# Design review: a minibinder against a Pseudomonadota cytochrome c

The target was a mono/diheme cytochrome c family protein from Pseudoxanthomonas.

Target sequence: MGASGQAADAVPFTAQQSAQGARVYAQHCAACHGQQLEGFSGPVLAGPAFYGREMGVPLHATFQYMAREMPVGRPGSLRREDYAALMALILEKNGYPAGDVALDYDTALHADAPLYFHRP

Starting minibinder: SLEGELDRALFEIQMRYHNKFKKLVRKYRRENPGLSEEEILKLARPEWKENWKKVKEEMREAIEEHKRKRRRRRR

Predicted complex (target, then binder):
């Protein structure tokens, strides 16, 4: 049983960061993860079919895996800022609120907040 | 909980299809030695696309069943 949703597990990222993430995602990720993060050959990354609170893993686990292993075929090939932007996109599409503080790569590597879809 | 039931149902669906996808990729890799991973994924994509439609429908059905259960528990 985790803490309550949004406020207890706040993660900093900006809407501009999420927009950058969307551009990177379209170029490098969408073929496998779907145009709307809904999954395809790769797993669901956001939306109603993503993890709920009970199965959410720490954000850092997903980020570390993504930064090391993705994109398939060219693991670790993107810039650090692009990986942070991709995480910002994933957060926004899972219902986390954007704010005025950017998510930086090192913060994402260590963030304990659970990553899950905020079901209405 | 109802949320936990949904999560488990979605996880089971996705794991089954993830395993099915891995098996499909192994088939294409065996039949096409020397191609890169990216090339193998491109070859498998049309066959997987039809399977993915079924995955999406199964997940949609699980989500709708959860919504129906949630409505019944509002007593």
């Amino acid at each position: 049983m985790g803490a309550s949703g949004q406020a207890a597990d706040a993660v900093p990222f900006t809407a501009q960061q999420s927009a950058q993430g969307a551009r990177v995602y379209a170029q490098h990720c969408a073929a496998c993860h779907g145009q709307q993060l809904e999954g395809f050959s790769g797993p669901v990354l956001a939306g109603p079919a993503f993890y709920g609170r009970e199965m959410g893993v720490p954000l850092h686990a997903t980020f570390q895996y993504m930064a090391r292993e993705m994109p398939v075929g060219r693991p670790g090939s993107l810039r650090r800022e692009d990986y942070a932007a991709l995480m910002a996109l994933i957060l926004e599409k899972n219902g986390y609120p954007a704010g005025d503080v950017a998510l930086d790569y090192d913060t994402a590597l260590h963030a304990d907040a659970p990553l899950y879809f905020h079901r209405p | 909980s109802l949320e936990g039931e949904l999560d488990r149902a979605l996880f089971e669906i996705q794991m089954r299809y993830h395993n099915k996808f891995k098996k499909l990729v192994r088939k294409y890799r065996r039949e096409n030695p020397g191609l890169s991973e990216e090339e193998i994924l491109k070859l498998a994509r049309p066959e997987w696309k039809e399977n993915w439609k079924k995955v999406k429908e199964e997940m949609r059905e699980a989500i709708e069943e959860h919504k129906r259960k949630r409505r019944r528990r509002r007593r």

All structures and binding effects described here were computed, and none was measured.

## The binder's N-terminus and target R119

Step 1, the swap E3Q in the binder's first helix, was predicted to be damaging. E3 had formed a salt bridge with target R119, which a neutral amide cannot do, and the variant could not be placed on the target with confidence. The starting pose may have depended on that charge pair. The starting design remained the template, the best design so far.

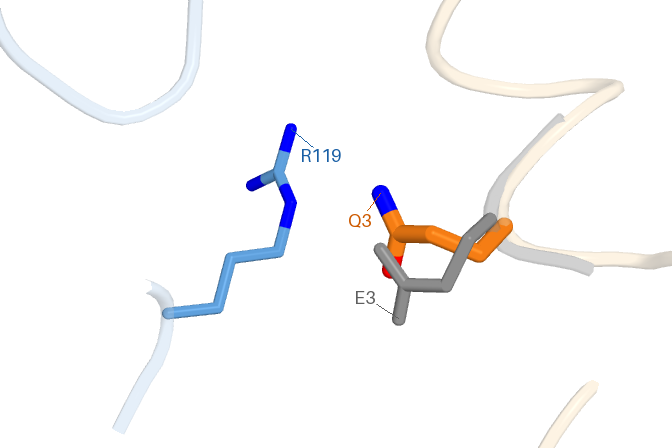
E3Q beside target R119, with the old side chain gray, the new one orange and target residues blue. Each close-up shows one of several predicted models, with close polar atoms joined by dashes; the discussion ignores those that don't recur across predictions.

## The target's F40–P43 loop and its neighbors

Step 2 combined E38D, R45N and W52H in the second helix, for a predicted gain. N45 kept the arginine's hydrogen bond to the target A31 backbone and its packing on F40, and added a hydrogen bond to S41. H52 still lay against target F40 but gave up G39, while position 38 had no lasting contact either way.

The pose also shifted. Binder F11 reached target Y51 and binder Q14 reached target V44, while the losses included the bridge from binder E3 to target R119. No single swap could be credited, and all three entered the template.

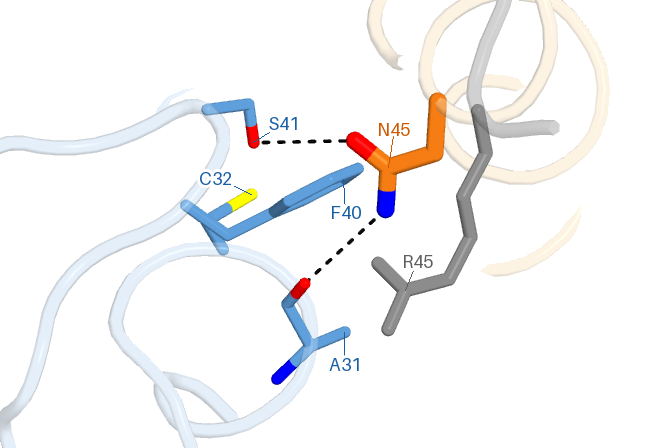
R45N with target A31, C32, F40 and S41.

In step 3, H18F in the first helix was predicted to be advantageous. The histidine had packed on target P43 and hydrogen-bonded to Y65. Phenylalanine gave up that bond but lay across target G42, P43, M70 and V72. This largely nonpolar patch probably rewarded broad coverage more than a polar link, and F18 was carried forward.

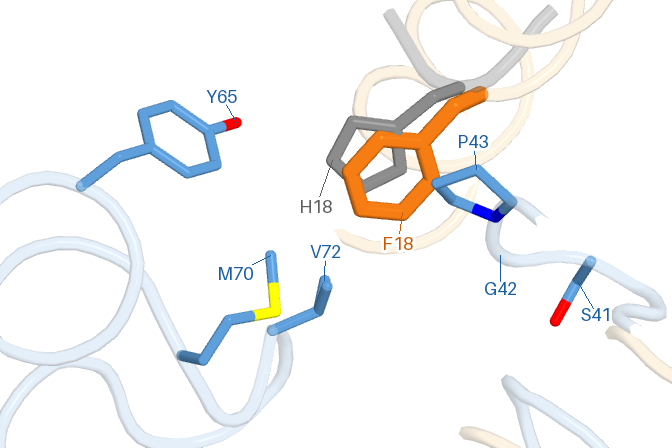
H18F among target S41, G42, P43, Y65, M70 and V72.

## The edges of the interface

Step 4 paired E3Q with R29E and brought a predicted gain, so both joined the template. E3 had lacked a steady partner since the pose shifted, and Q3 now packed on target R119. At the far end of the first helix, E29 grazed target G73, where the arginine had made no lasting contact. Either swap could have been responsible, but unlike in step 1, E3Q had no salt bridge to break.

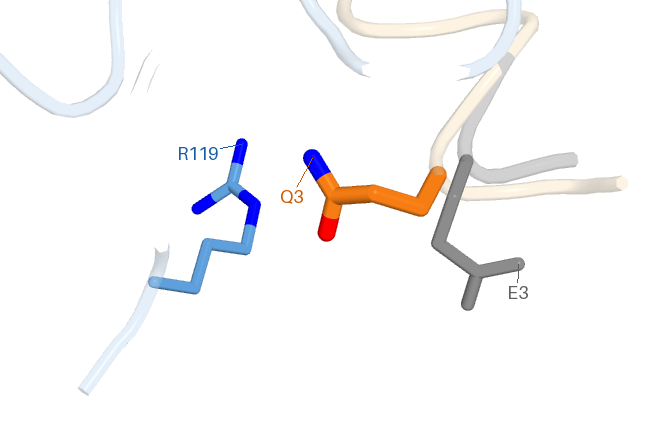
E3Q next to target R119.

Y17F, K42A, L43I and R75Q, made together in step 5, were predicted to be advantageous and were all kept. None of these positions, spread over both helices and the tail, held a steady target contact before or after. Binder L41 newly packed on target G73, but the contacts offered little else to explain the result.

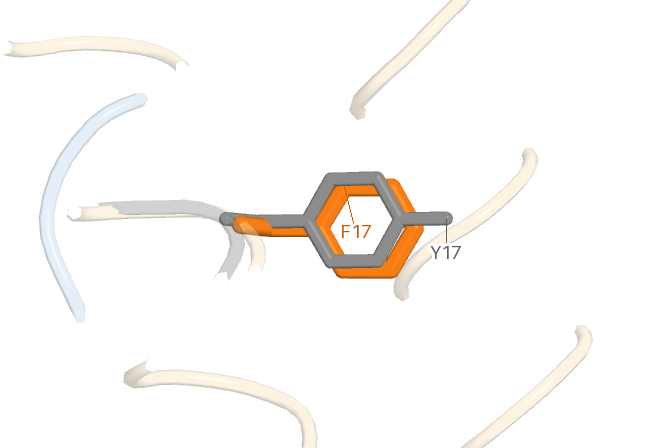
Y17F, with no target residue close enough to draw.

## The target surface from F40 to R74

Step 6 introduced Q3D, F18Y, D38Y and H52M, with a large predicted loss. The old residues had touched target R119, the patch around P43, R74 (faintly) and F40, respectively, and the variant had no reliable pose. A hydroxyl on the ring at 18 may have suited the nonpolar patch poorly, though the four swaps could not be separated. The template stood.

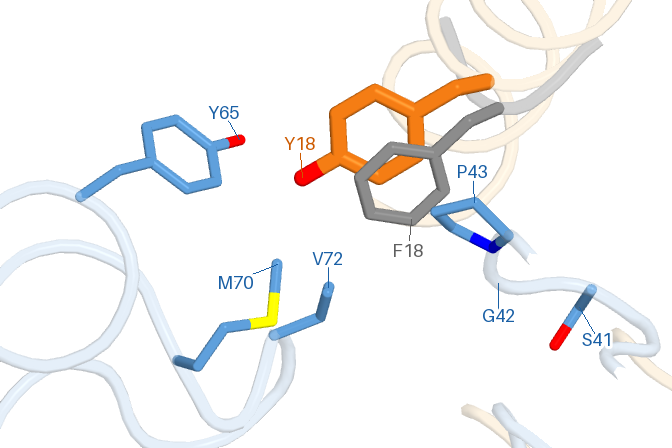
F18Y laid onto the earlier design's pose, with target S41, G42, P43, Y65, M70 and V72.

In step 7, E37M, E47K, E50P and V55A in the second helix were predicted to be tolerated, with no clear change, and were not adopted. M37 packed on target G73 as the glutamate had, and the other three positions stayed without steady contacts. Binder D38 gained a salt bridge to target R74, perhaps offset by binder Q14 leaving target P43 and binder L41 leaving target G73.

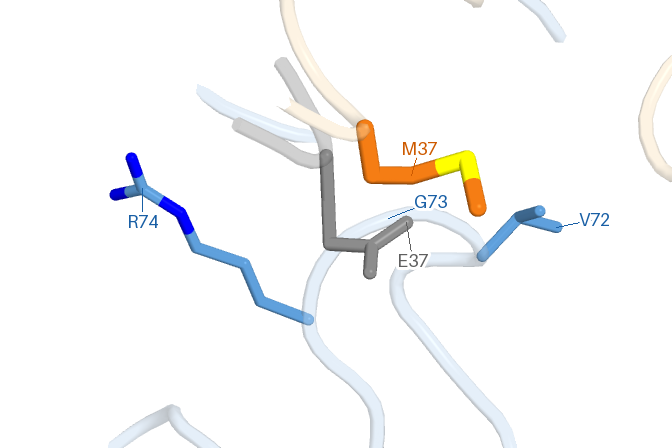
E37M beside target V72, G73 and R74.

F21W and L41E, one in each helix, gave a large predicted loss in step 8 and were dropped. W21 packed on target S41 just as the phenylalanine had. L41 had covered target V72 and G73, whereas E41 only brushed C32, and binder N45 lost its hydrogen bond to target S41. Losing the leucine's nonpolar packing was a plausible cause, although the bulkier ring at 21 may have contributed.

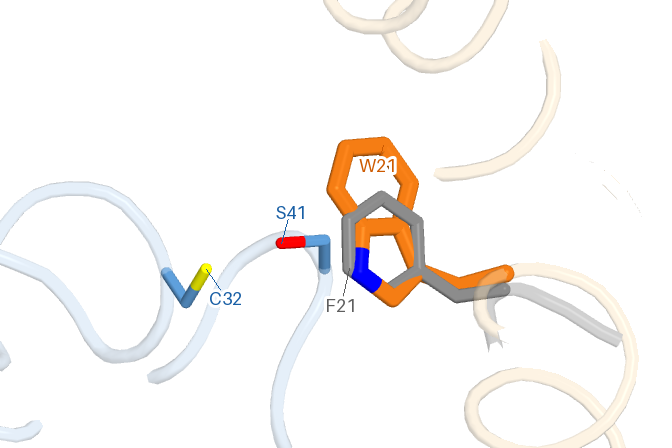
F21W with target C32 and S41.

Step 9, Y28L late in the first helix, was predicted to be tolerated. Neither side chain made steady contact with the target, which fitted the unchanged outcome. The template kept Y28.

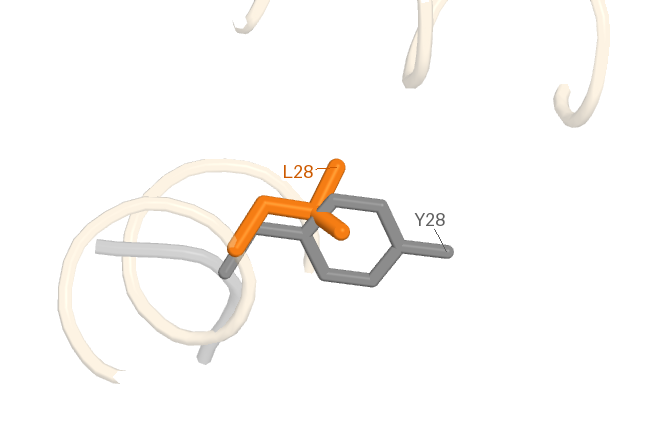
Y28L, with no target residue near enough to be shown.

## The binder's aromatic face and the second helix opposite F40

A large predicted loss followed F11Y and F18E in step 10. In the template, which was retained, F11 packed on target Y51 and M55, and F18 covered the patch around target P43. The variant yielded no trustworthy pose. Both swaps put polar groups on nonpolar contacts, and a carboxylate at 18 would probably have been especially costly to shield from water.

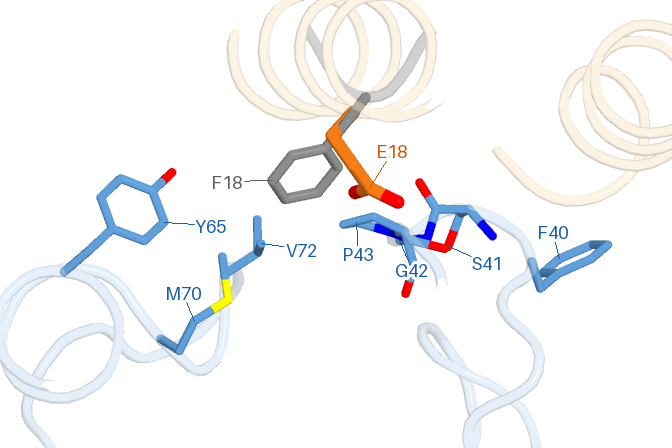
F18E laid onto the earlier design's pose, with target F40, S41, G42, P43, Y65, M70 and V72.

Step 11, with Q3D, E37A, N45S and H52N, was predicted to be damaging and was not carried forward. D3 lost the glutamine's contact with target R119, despite its complementary charge. S45 merely skimmed target A31 and F40 and lacked the asparagine's hydrogen bonds to A31 and S41, suggesting that serine was too short. N52 still packed on target F40, and A37 on target G73 and R74, while binder L41 lost G73.

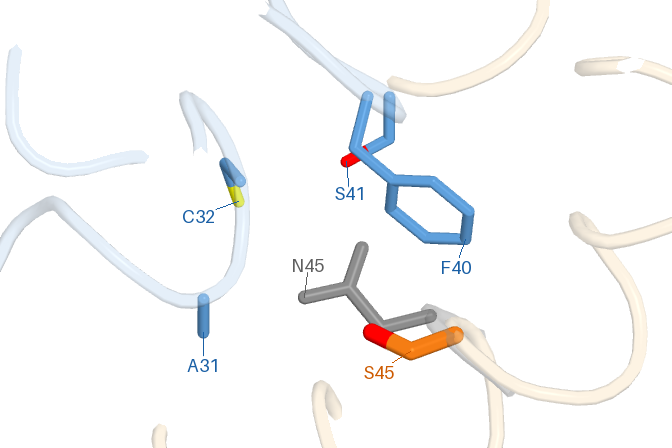
N45S with target A31, C32, F40 and S41.

In step 12, F11D, F21Y and K22M were predicted to be severely damaging, and the template was unchanged. The old residues had packed on target Y51 and M55, packed on S41 and hydrogen-bonded to Y65, respectively. No dependable pose emerged. Aspartate could hardly replace a ring's packing, and methionine could not supply the lysine's hydrogen bond, but neither explanation was tested alone.

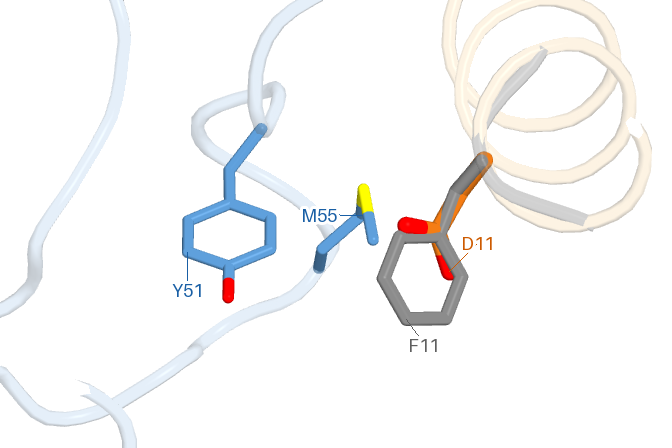
F11D laid onto the earlier design's pose, with target Y51 and M55.

## Around target E54 and M55

Step 13 made G4R, R8W, K49A and H52M, for a large predicted loss, and none was kept. R4 only grazed target E54 and M55. W8 stayed on M55 but lacked the arginine's hydrogen bond to the E54 backbone. In the second helix, A49 no longer reached target F40, though M52 did.

Binder K22 gained packing on target V72, but the N-terminal region loosened. Binder S1 lost its backbone hydrogen bond to target E54, and binder Q3 and D7 lost their packing and salt bridge with target R119. The added bulk at 4 and 8 may have displaced this end of the helix.

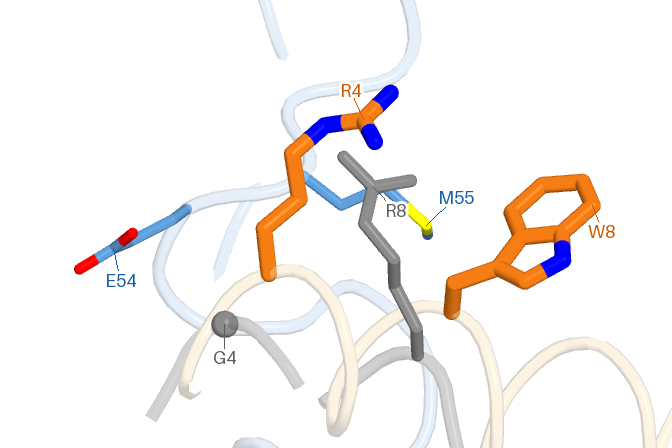
R8W and G4R beside target E54 and M55.

## The second helix and the target's M70–R74 loop

P46E alone, in step 14, was predicted to be advantageous and entered the template. Position 46 had no steady target contact before or after. Binder D38 gained a salt bridge to target R74 and binder L41 left target G73, but both changes had also appeared in step 7 without benefit. Removing a proline may have steadied the second helix, although adding one at 50 had been tolerated in that step, so the cause remained uncertain.

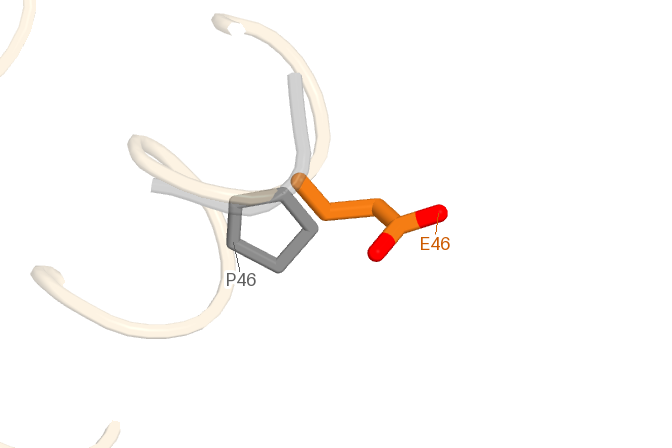
P46E, with no target residue within drawing distance.

Step 15 brought together F18Y, F21H, E29V and E37I, and the result was a predicted loss. Y18 hydrogen-bonded to target Y65 and kept P43 and M70, but let go of G42 and V72. H21 kept target S41 while losing the phenylalanine's contact with C32. V29 lost a faint touch on target G73, and I37 packed on G73 and R74 as before. Binder D7 and Q14 also came off target M55 and P43, respectively. Thinner packing probably outweighed the new bond, and the template stayed.

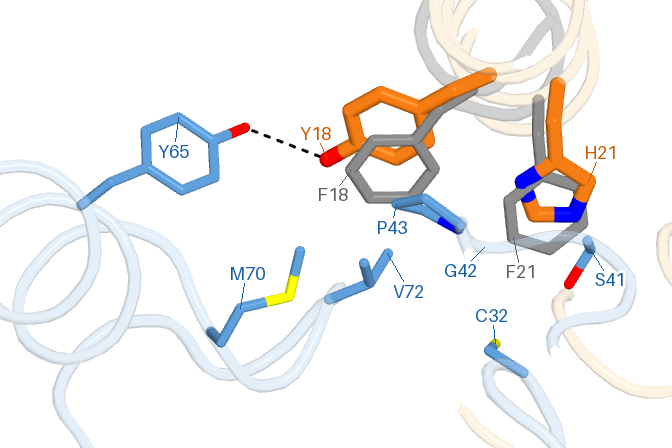
F18Y and F21H with target C32, S41, G42, P43, Y65, M70 and V72.

S1A, Q3V, D38P and L41K were predicted to be strongly damaging in step 16 and were discarded. A1 kept only the backbone hydrogen bond to target E54, V3 traded target R119 for a glancing contact with E54, and P38 lost the salt bridge to target R74. K41 still packed on target V72 and added a hydrogen bond to its backbone.

Elsewhere, binder E37 took over the bridge to target R74, binder N45 regained its hydrogen bond to target A31, and binder M15 left target P43. With gains and losses so mixed, the contacts did not account for the size of the effect.

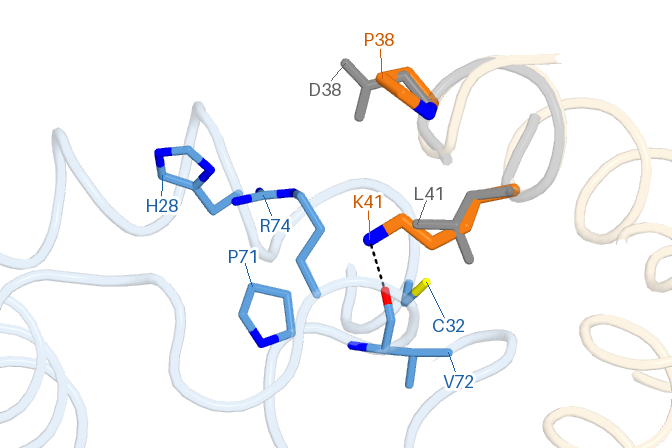
L41K and D38P with target H28, C32, P71, V72 and R74.

Step 17 combined D7W, F18H, V25Y and D38E and produced a large predicted loss, leaving the template in place. W7 packed on target G52, E54 and M55 but could not form the aspartate's salt bridge to R119. H18, like tyrosine, bonded to target Y65 while giving up G42 and V72. Y25 added target G73 to the valine's contact with V72, and E38 lost target R74.

The backbone hydrogen bond to target E54 passed from binder S1 to G4, and binder M15 and L41 lost target P43 and V72, respectively. The broken charge pairs and reduced nonpolar packing probably both contributed.

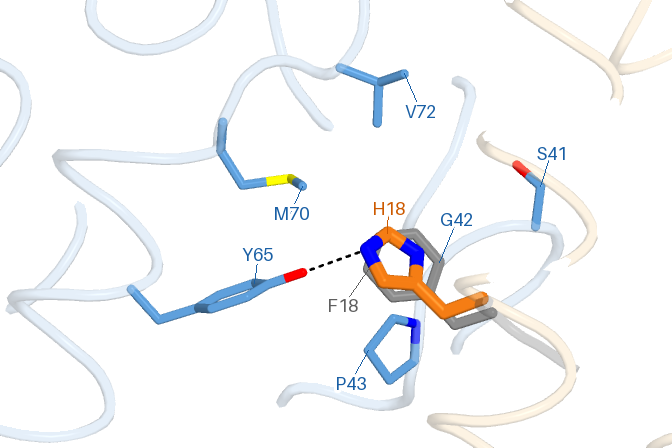
F18H among target S41, G42, P43, Y65, M70 and V72.

## The resulting design and the target's preferences

The best design overall came from step 14, with a large predicted gain over the start and a confidently modelled interface. It carried E3Q, Y17F, H18F, R29E, E38D, K42A, L43I, R45N, P46E, W52H and R75Q.

Final minibinder: SLQGELDRALFEIQMRFFNKFKKLVRKYERENPGLSEDEILAIANEEWKENHKKVKEEMREAIEEHKRKRRRRRQ

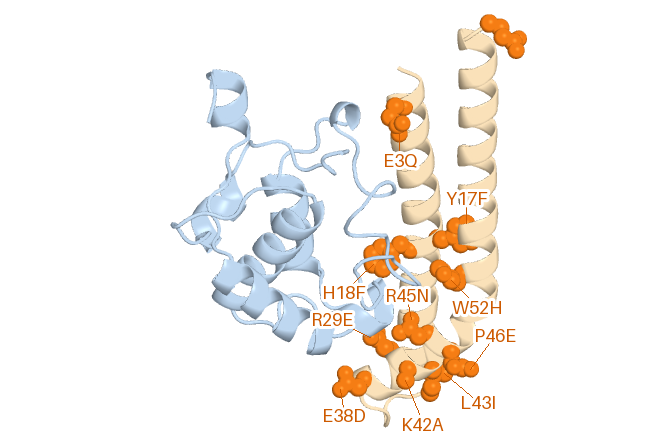
The whole final complex, with the target pale blue, the binder pale orange and side chains that differ from the start as orange spheres.

The predictions favored a nonpolar center. The clearest evidence was for phenylalanine at binder position 18, over target G42, P43, M70 and V72. Around it, the best design placed F11 on target Y51 and M55, F21 on target C32 and S41, and V25 and L41 on target V72. Binder W48, K49 and H52 packed around target F40.

They also favored polar side chains with the right reach. Binder Q14 bonded to the backbone of target V44 and A49, N45 to target S41, K22 to target Y65 and S1 to target E54. The aspartates at binder positions 7 and 38 paired with target R119 and R74, and glutamine suited position 3 once the pose had shifted. Away from the contacts, glutamate was preferred to proline at binder position 46.

The predictions argued against polar or charged replacements at binder positions 11, 18, 21 and 41, bulky residues at 4, 7 and 8, and a shorter side chain at 45. Most of these warnings came from combined swaps and were therefore tentative. At position 18, every variant that traded nonpolar coverage for a hydrogen bond to target Y65 was predicted to be worse.